# Side-chain requirements for an antibody Fv against an HTH cro/C1-type domain

The site on this HTH cro/C1-type domain-containing protein poses a mixed chemical problem: small hydrophobic and polar side chains on helices lie beside loops carrying both positive and negative charges. A binder must cover the former while compensating for the water it strips from the latter. All structures and outcomes here are computed, not measured.

Target sequence: MPPEDEHRVQVHLDRLLAERGMTLSELAARVGITVVNLSVLKNDRAKAIRFSTLTAICRELDCQPGDLLSVRDH

Starting Fv: VH: EVQLVQSGAEVKKPGSSVKVSCKASGYTFTDYWIHWVRQAPGQGLEWIGEIDPDSGRTNYNQKFKDRATLTVDKSTSTAYMELSSLRSEDTAVYYCARALGIFGGDDIFGIWGQGTLVTVSS VL: DIQMTQSPSSVSASVGDRVTITCKASQGIDVVLAWYQQKPGKSPKLLIYAANNLYSGVPSRFSDSGSGTDFTLTISSLQPEDFATYFCQQFDTKLETFGGGTKVEIK

Numbering is sequential along each chain. Binder residues are marked VH or VL, and unmarked residues belong to the target. Each variant is built from, and ranked against, the best design so far.

## VH R57A + VL T93R

VH Arg57 hydrogen-bonds to the Asp44 backbone near the like-charged Arg72, while VL Thr93 grazes Lys42, Asn43 and Arg45. Substituting alanine and arginine, respectively, probably impairs predicted binding, and the pair is dropped. No reliable pose emerges, so contacts cannot explain the loss.

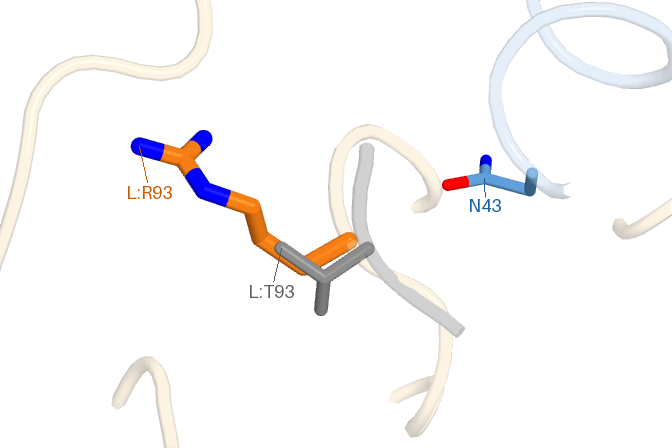
VL T93R beside Asn43, with the old side chain gray, the new one orange and target residues blue. Throughout, dashed lines are the polar contacts of just the one model drawn; a bond that most other predictions lack is treated as absent in the text.

## VH T30G + VH R57Y

VH Thr30 bonds to Lys47 through its backbone, and VH Arg57 bonds to Asp44. For this variant, predicted binding remains about the same, and neither substitution is kept. VH Gly30 preserves the backbone bond, VH Tyr57 rests against Arg8, and VH Asp52 gains a salt bridge to Arg8, possibly offsetting the lost Asp44 bond.

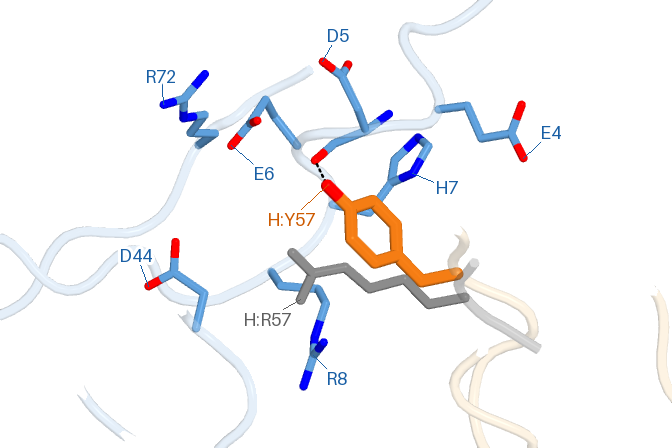
VH R57Y with Glu6, His7, Arg8, Asp44 and Arg72.

## VH L100M + VL D92Y

VH Leu100 brushes Val36, while VL Asp92 forms a salt bridge with Lys42 and backbone bonds to Lys42 and Asn43. In this variant, modelled recognition improves, and both substitutions carry forward. VL Tyr92 keeps the backbone bonds and lies against Lys42, although VL Phe91 loses its bond to Ser39. VH Met100 makes no persistent contact, so aromatic packing is a plausible explanation, but the two effects are not separated.

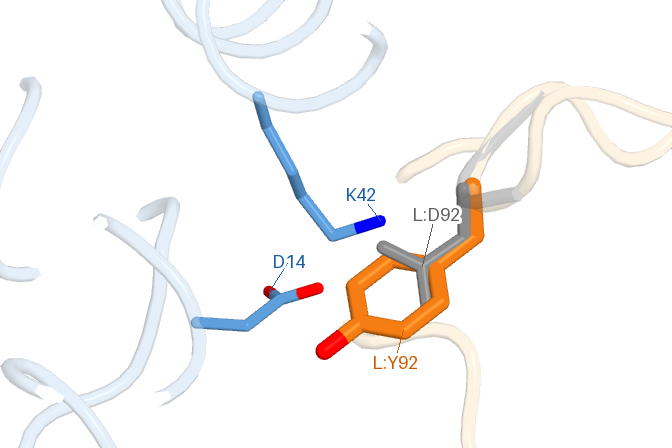
VL D92Y with Asp14 and Lys42.

## VH D107A

VH Asp107, in CDR-H3, forms a salt bridge with Arg45. Following its replacement by alanine, the Fv is predicted to bind more strongly, and the substitution is kept. VH Ala107 only skims Arg45, while VH Asp54 pairs with Lys47, VH Asp106 meets Val36 and VL Phe91 loses its packing against Ser39. With VH Glu50 and VL Glu96 also available to Arg45, another carboxylate may cost more to desolvate than it returns.

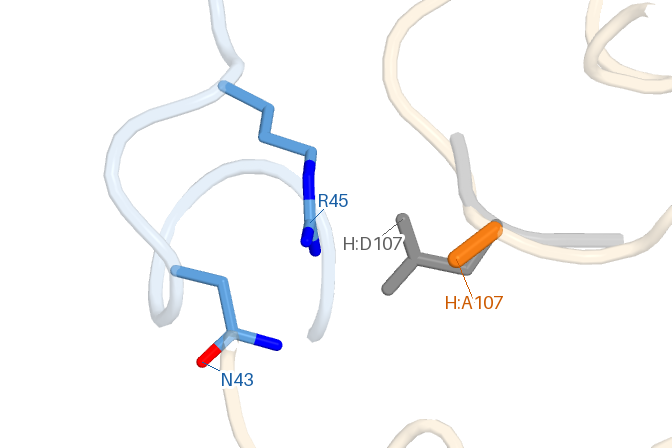
VH D107A with Asn43 and Arg45.

## VH R57E + VH I102E + VH D106G

VH Arg57 now contacts Glu6, His7 and Asp44, VH Ile102 has no stable partner, and VH Asp106 lies against Val36. Together, the substitutions probably improve computed binding, and all carry forward. VH Glu57 has no lasting contact and VH Gly106 only marginal ones, but VH Glu102 adds packing and a backbone bond to Asn37. VH Phe103 settles onto Ala46, Lys47 and Ala48, suggesting a better-seated CDR-H3.

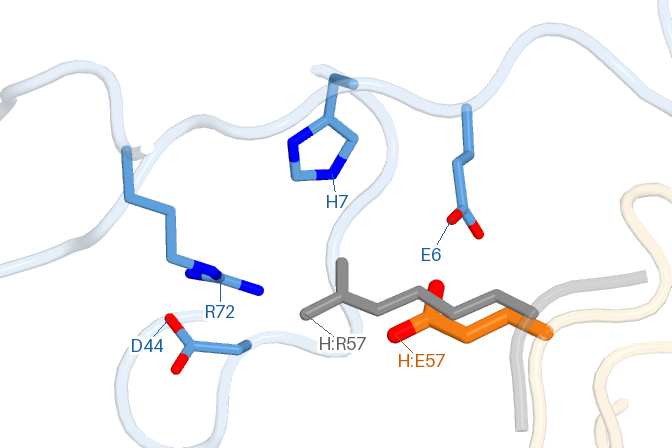
VH R57E with Glu6, His7, Asp44 and Arg72.

## VL Y92T

VL Tyr92, in CDR-L3, packs against Leu24 and Lys42. For the threonine variant, predicted binding deteriorates sharply, so tyrosine stays. VL Thr92 retains the backbone bonds to Lys42 and Asn43 but loses the packing, and a new salt bridge from VH Glu57 to Arg8 does not compensate. The ring's broad surface therefore appears important.

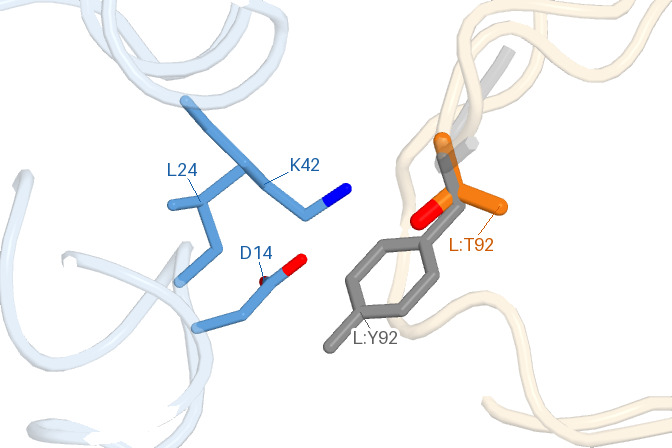
VL Y92T with Asp14, Leu24 and Lys42.

## VH G105T

VH Gly105 lightly touches Val40 and Arg45. In the threonine variant, modelled recognition is far poorer than in the best design so far, and glycine is retained. VH Thr105 bonds to the Arg45 backbone and presses against Arg45 and Lys47, while VH Phe103 loses Lys47 and Ala48. The added side chain seems to displace more valuable packing.

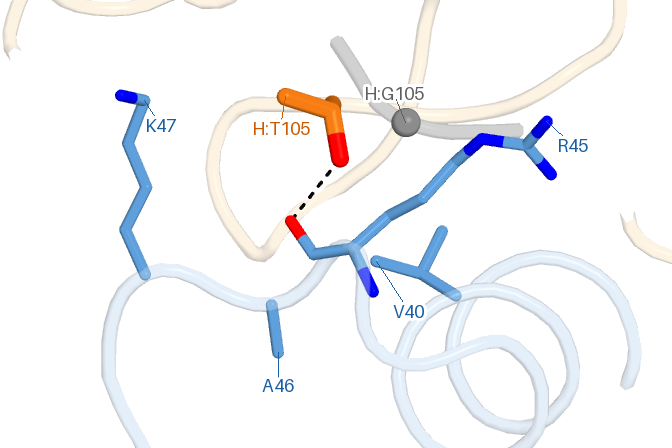
VH G105T with Val40, Arg45, Ala46 and Lys47.

## VH W33L + VL V32A

VH Trp33 lies against Arg45, and VL Val32 grazes Leu24 and Val35. Following these substitutions, the Fv is expected to bind more weakly, and both are discarded. VH Leu33 still reaches Arg45, VL Ala32 has no steady partner, and VH Asp54 loses its salt bridge to Lys47. Leucine may cover arginine less well than an indole does, though either substitution could be responsible.

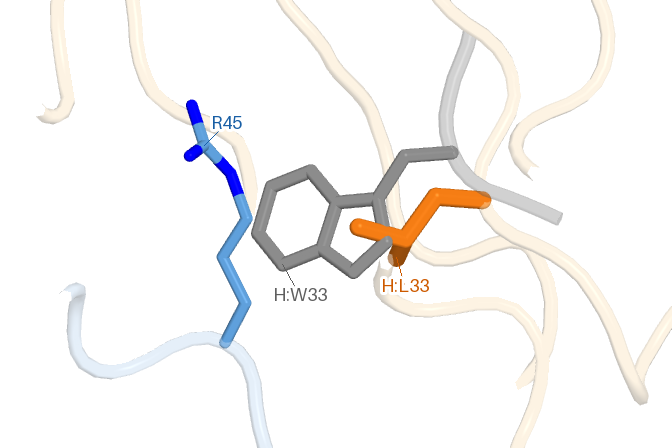
VH W33L with Arg45.

## VH E50Y + VL V32I

VH Glu50 forms a salt bridge with Arg45, while VL Val32 sits at the edge of Leu24 and Val35. This pair is predicted to impair binding severely and is rejected. VL Ile32 gains packing against both residues, but VH Tyr50 scarcely reaches Arg45, and VH Phe103 loses its contacts from Ala46 to Ala48. The missing salt bridge is a likely contributor.

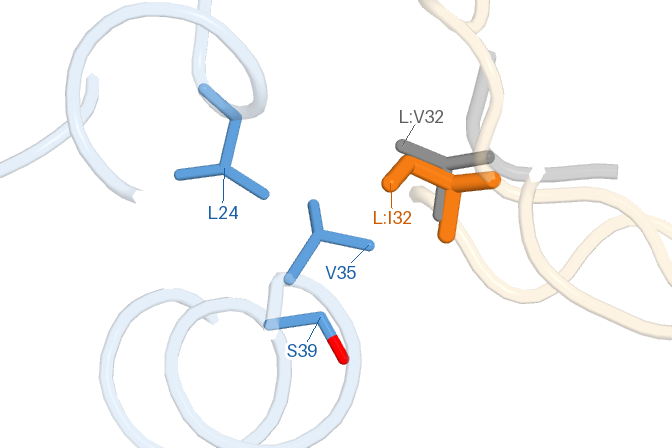
VL V32I with Leu24, Val35 and Ser39.

## VH I108W + VL D30N + VL Y92H

VH Ile108 brushes Val36, VL Asp30 hydrogen-bonds to Leu24 and Ser25, and VL Tyr92 covers Leu24 and Lys42. For this variant, computed binding deteriorates greatly, and nothing carries forward. The complex cannot be modelled with confidence, leaving the cause unresolved.

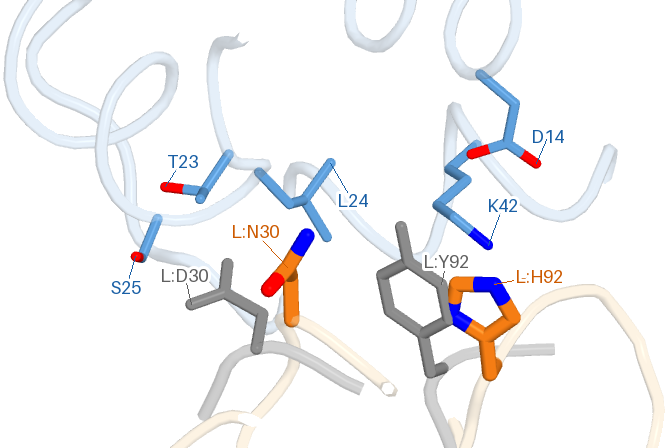
VL Y92H + VL D30N laid onto the earlier design's pose, with Thr23, Leu24, Ser25 and Lys42.

## VL V32Y + VL K94R

VL Val32 makes only glancing contacts, whereas VL Lys94 pairs with Asp44, packs against Asn43 and bonds through its backbone to Asn43 and Arg45. In this variant, predicted recognition is much poorer, and the pair is dropped. VL Tyr32 covers Leu24, Val35 and Ser39, but VL Arg94 loses Asn43 and Asp44 and brings its charge near Arg45. VH Asp54 and VH Phe103 also lose contacts, so repulsion, crowding or both may shift the interface.

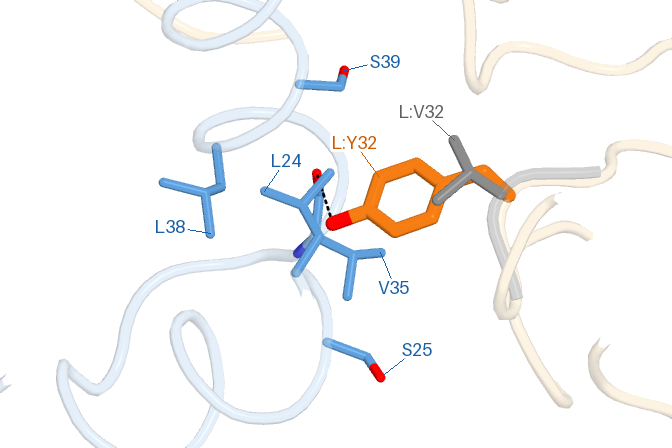
VL V32Y with Leu24, Ser25, Val35, Leu38 and Ser39.

## VH G101A

VH Gly101 skims Val36 and Asn37. Following substitution with alanine, the Fv is predicted to bind more weakly, so glycine stays. VH Ala101 finds no stable partner, VH Glu102 loses its backbone bond to Asn37, and VH Asp54 and VH Phe103 both lose Lys47. The loop may need a backbone shape that glycine adopts more easily.

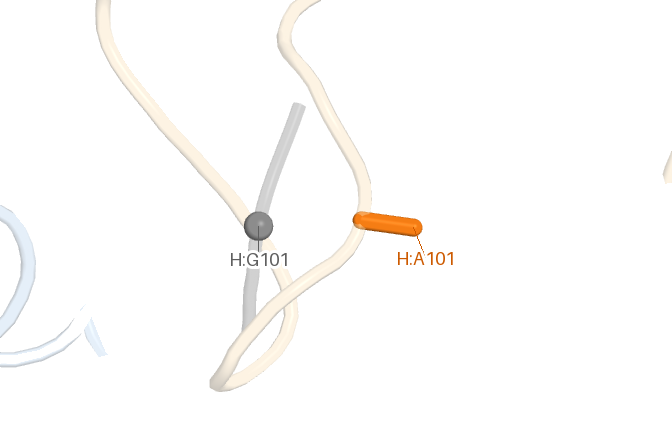
VH G101A, with the old binder laid onto the new pose.

## VH E57R

VH Glu57, in CDR-H2, has no persistent target contact. Restoring the starting arginine probably improves predicted binding, and it is kept. VH Arg57 hydrogen-bonds to His7 and the Asp44 backbone. The gain may reflect these bonds or the removal of negative charge near Glu6 and Asp44, and it suggests that the earlier triple substitution advanced despite VH R57E.

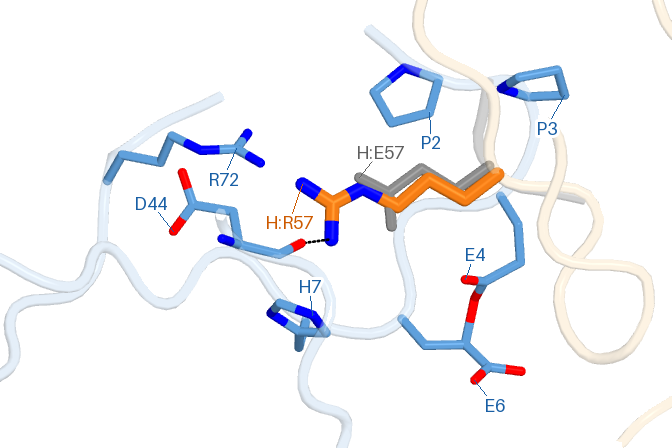
VH E57R with Glu4, Glu6, His7, Asp44 and Arg72.

## VH R57S

Serine replaces VH Arg57, the partner of His7 and Asp44. For this variant, modelled binding persists essentially unchanged, and arginine remains. VH Ser57 contacts and hydrogen-bonds to Glu6, while VH Asp54 meets the like-charged Glu4. Positive charge thus seems dispensable here, consistent with the earlier tyrosine variant.

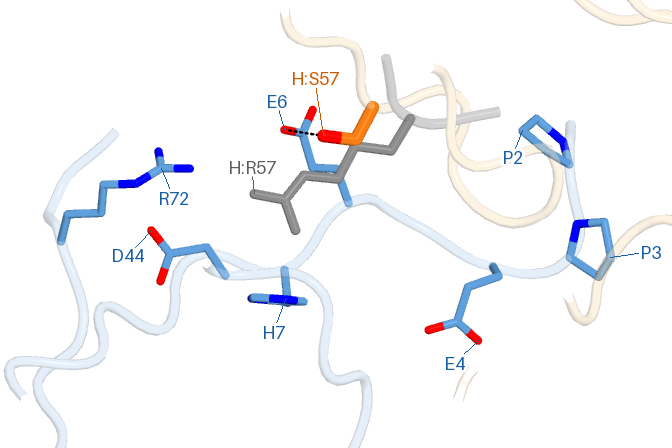
VH R57S with Glu4, Glu6, His7, Asp44 and Arg72.

## VH E50Y + VL Y92W

VH Glu50 packs and pairs with Arg45, and VL Tyr92 rests on Lys42. In this variant, computed recognition is far poorer, and neither substitution is kept. VL Trp92 preserves the backbone bonds and covers Leu24 and Lys42, but VH Tyr50 forfeits the salt bridge, and VH Phe103 loses Ala46 and Lys47. Both variants containing VH E50Y fare badly, which implicates it without isolating it.

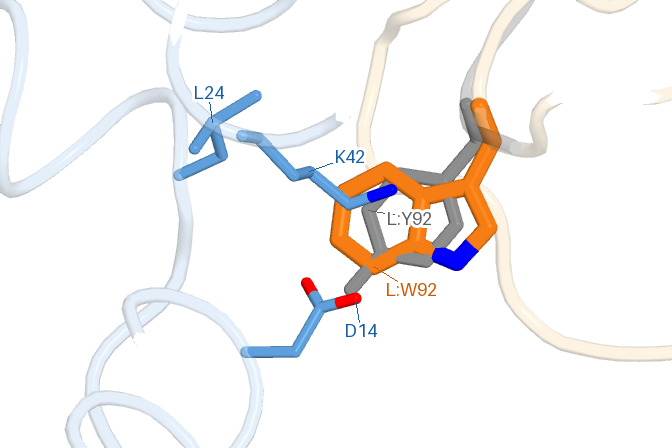
VL Y92W with Asp14, Leu24 and Lys42.

## VL T93N

VL Thr93 lightly contacts Lys42 and Asn43. Following its replacement by asparagine, the Fv is expected to bind about as strongly as before, and threonine stays. VL Asn93 hydrogen-bonds to Lys42, and packing against Val35 increases. These gains may be cancelled as VL Lys94 loses its Asp44 salt bridge and VL Phe91 its Asn43 bond.

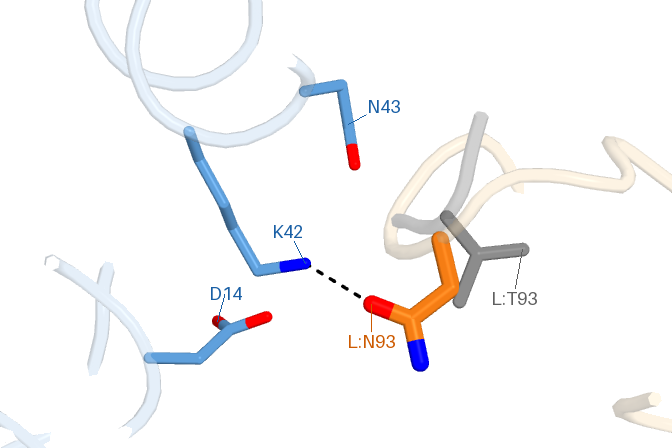
VL T93N with Asp14, Lys42 and Asn43.

## VH L100M + VH I102E + VH D106G + VH D107A + VL D92Y

The best design overall is the VH E57R variant, which differs from the start by these five substitutions. It ranks far above the start in predicted binding, and its interface is modelled with confidence.

Final Fv: VH: EVQLVQSGAEVKKPGSSVKVSCKASGYTFTDYWIHWVRQAPGQGLEWIGEIDPDSGRTNYNQKFKDRATLTVDKSTSTAYMELSSLRSEDTAVYYCARAMGEFGGGAIFGIWGQGTLVTVSS VL: DIQMTQSPSSVSASVGDRVTITCKASQGIDVVLAWYQQKPGKSPKLLIYAANNLYSGVPSRFSDSGSGTDFTLTISSLQPEDFATYFCQQFYTKLETFGGGTKVEIK

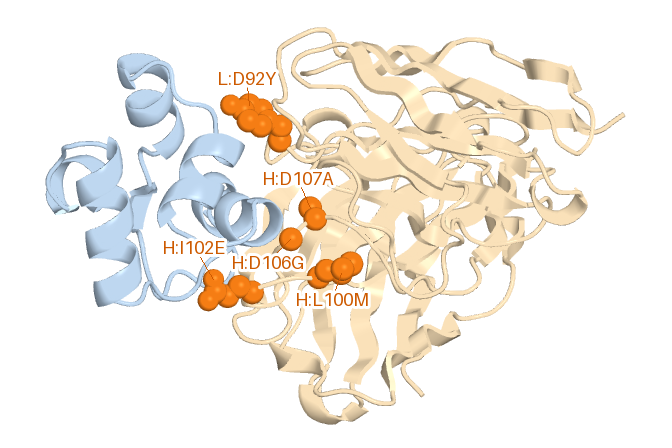
The final complex, with the target pale blue, the binder pale orange and side chains that differ from the start as orange spheres.

The predictions favor a binder that matches the charges of the Asp44–Ala48 loop. VH Glu50 and VL Glu96 pair with Arg45, which VH Trp33 covers, while VH Asp52 and VH Asp54 pair with Lys47, and VL Lys94 with Asp44. They also favor aromatic packing, by VL Tyr92 on Lys42 and by VH Phe103 from Ala46 to Ala48. Along the helices, VL Asp30 supplies hydrogen bonds, VH Glu102 meets Asn37, and VL Tyr49 and VL Phe91 cover Val36.

VH position 57 accepts arginine or serine more readily than glutamate, and VL position 93 accepts threonine or asparagine. The predictions argue against an extra carboxylate at VH position 107, a small side chain like threonine at VL position 92 and, less certainly, tyrosine at VH position 50. They favor keeping VH Gly101 and VH Gly105, where added side chains appear to cost neighboring residues their contacts.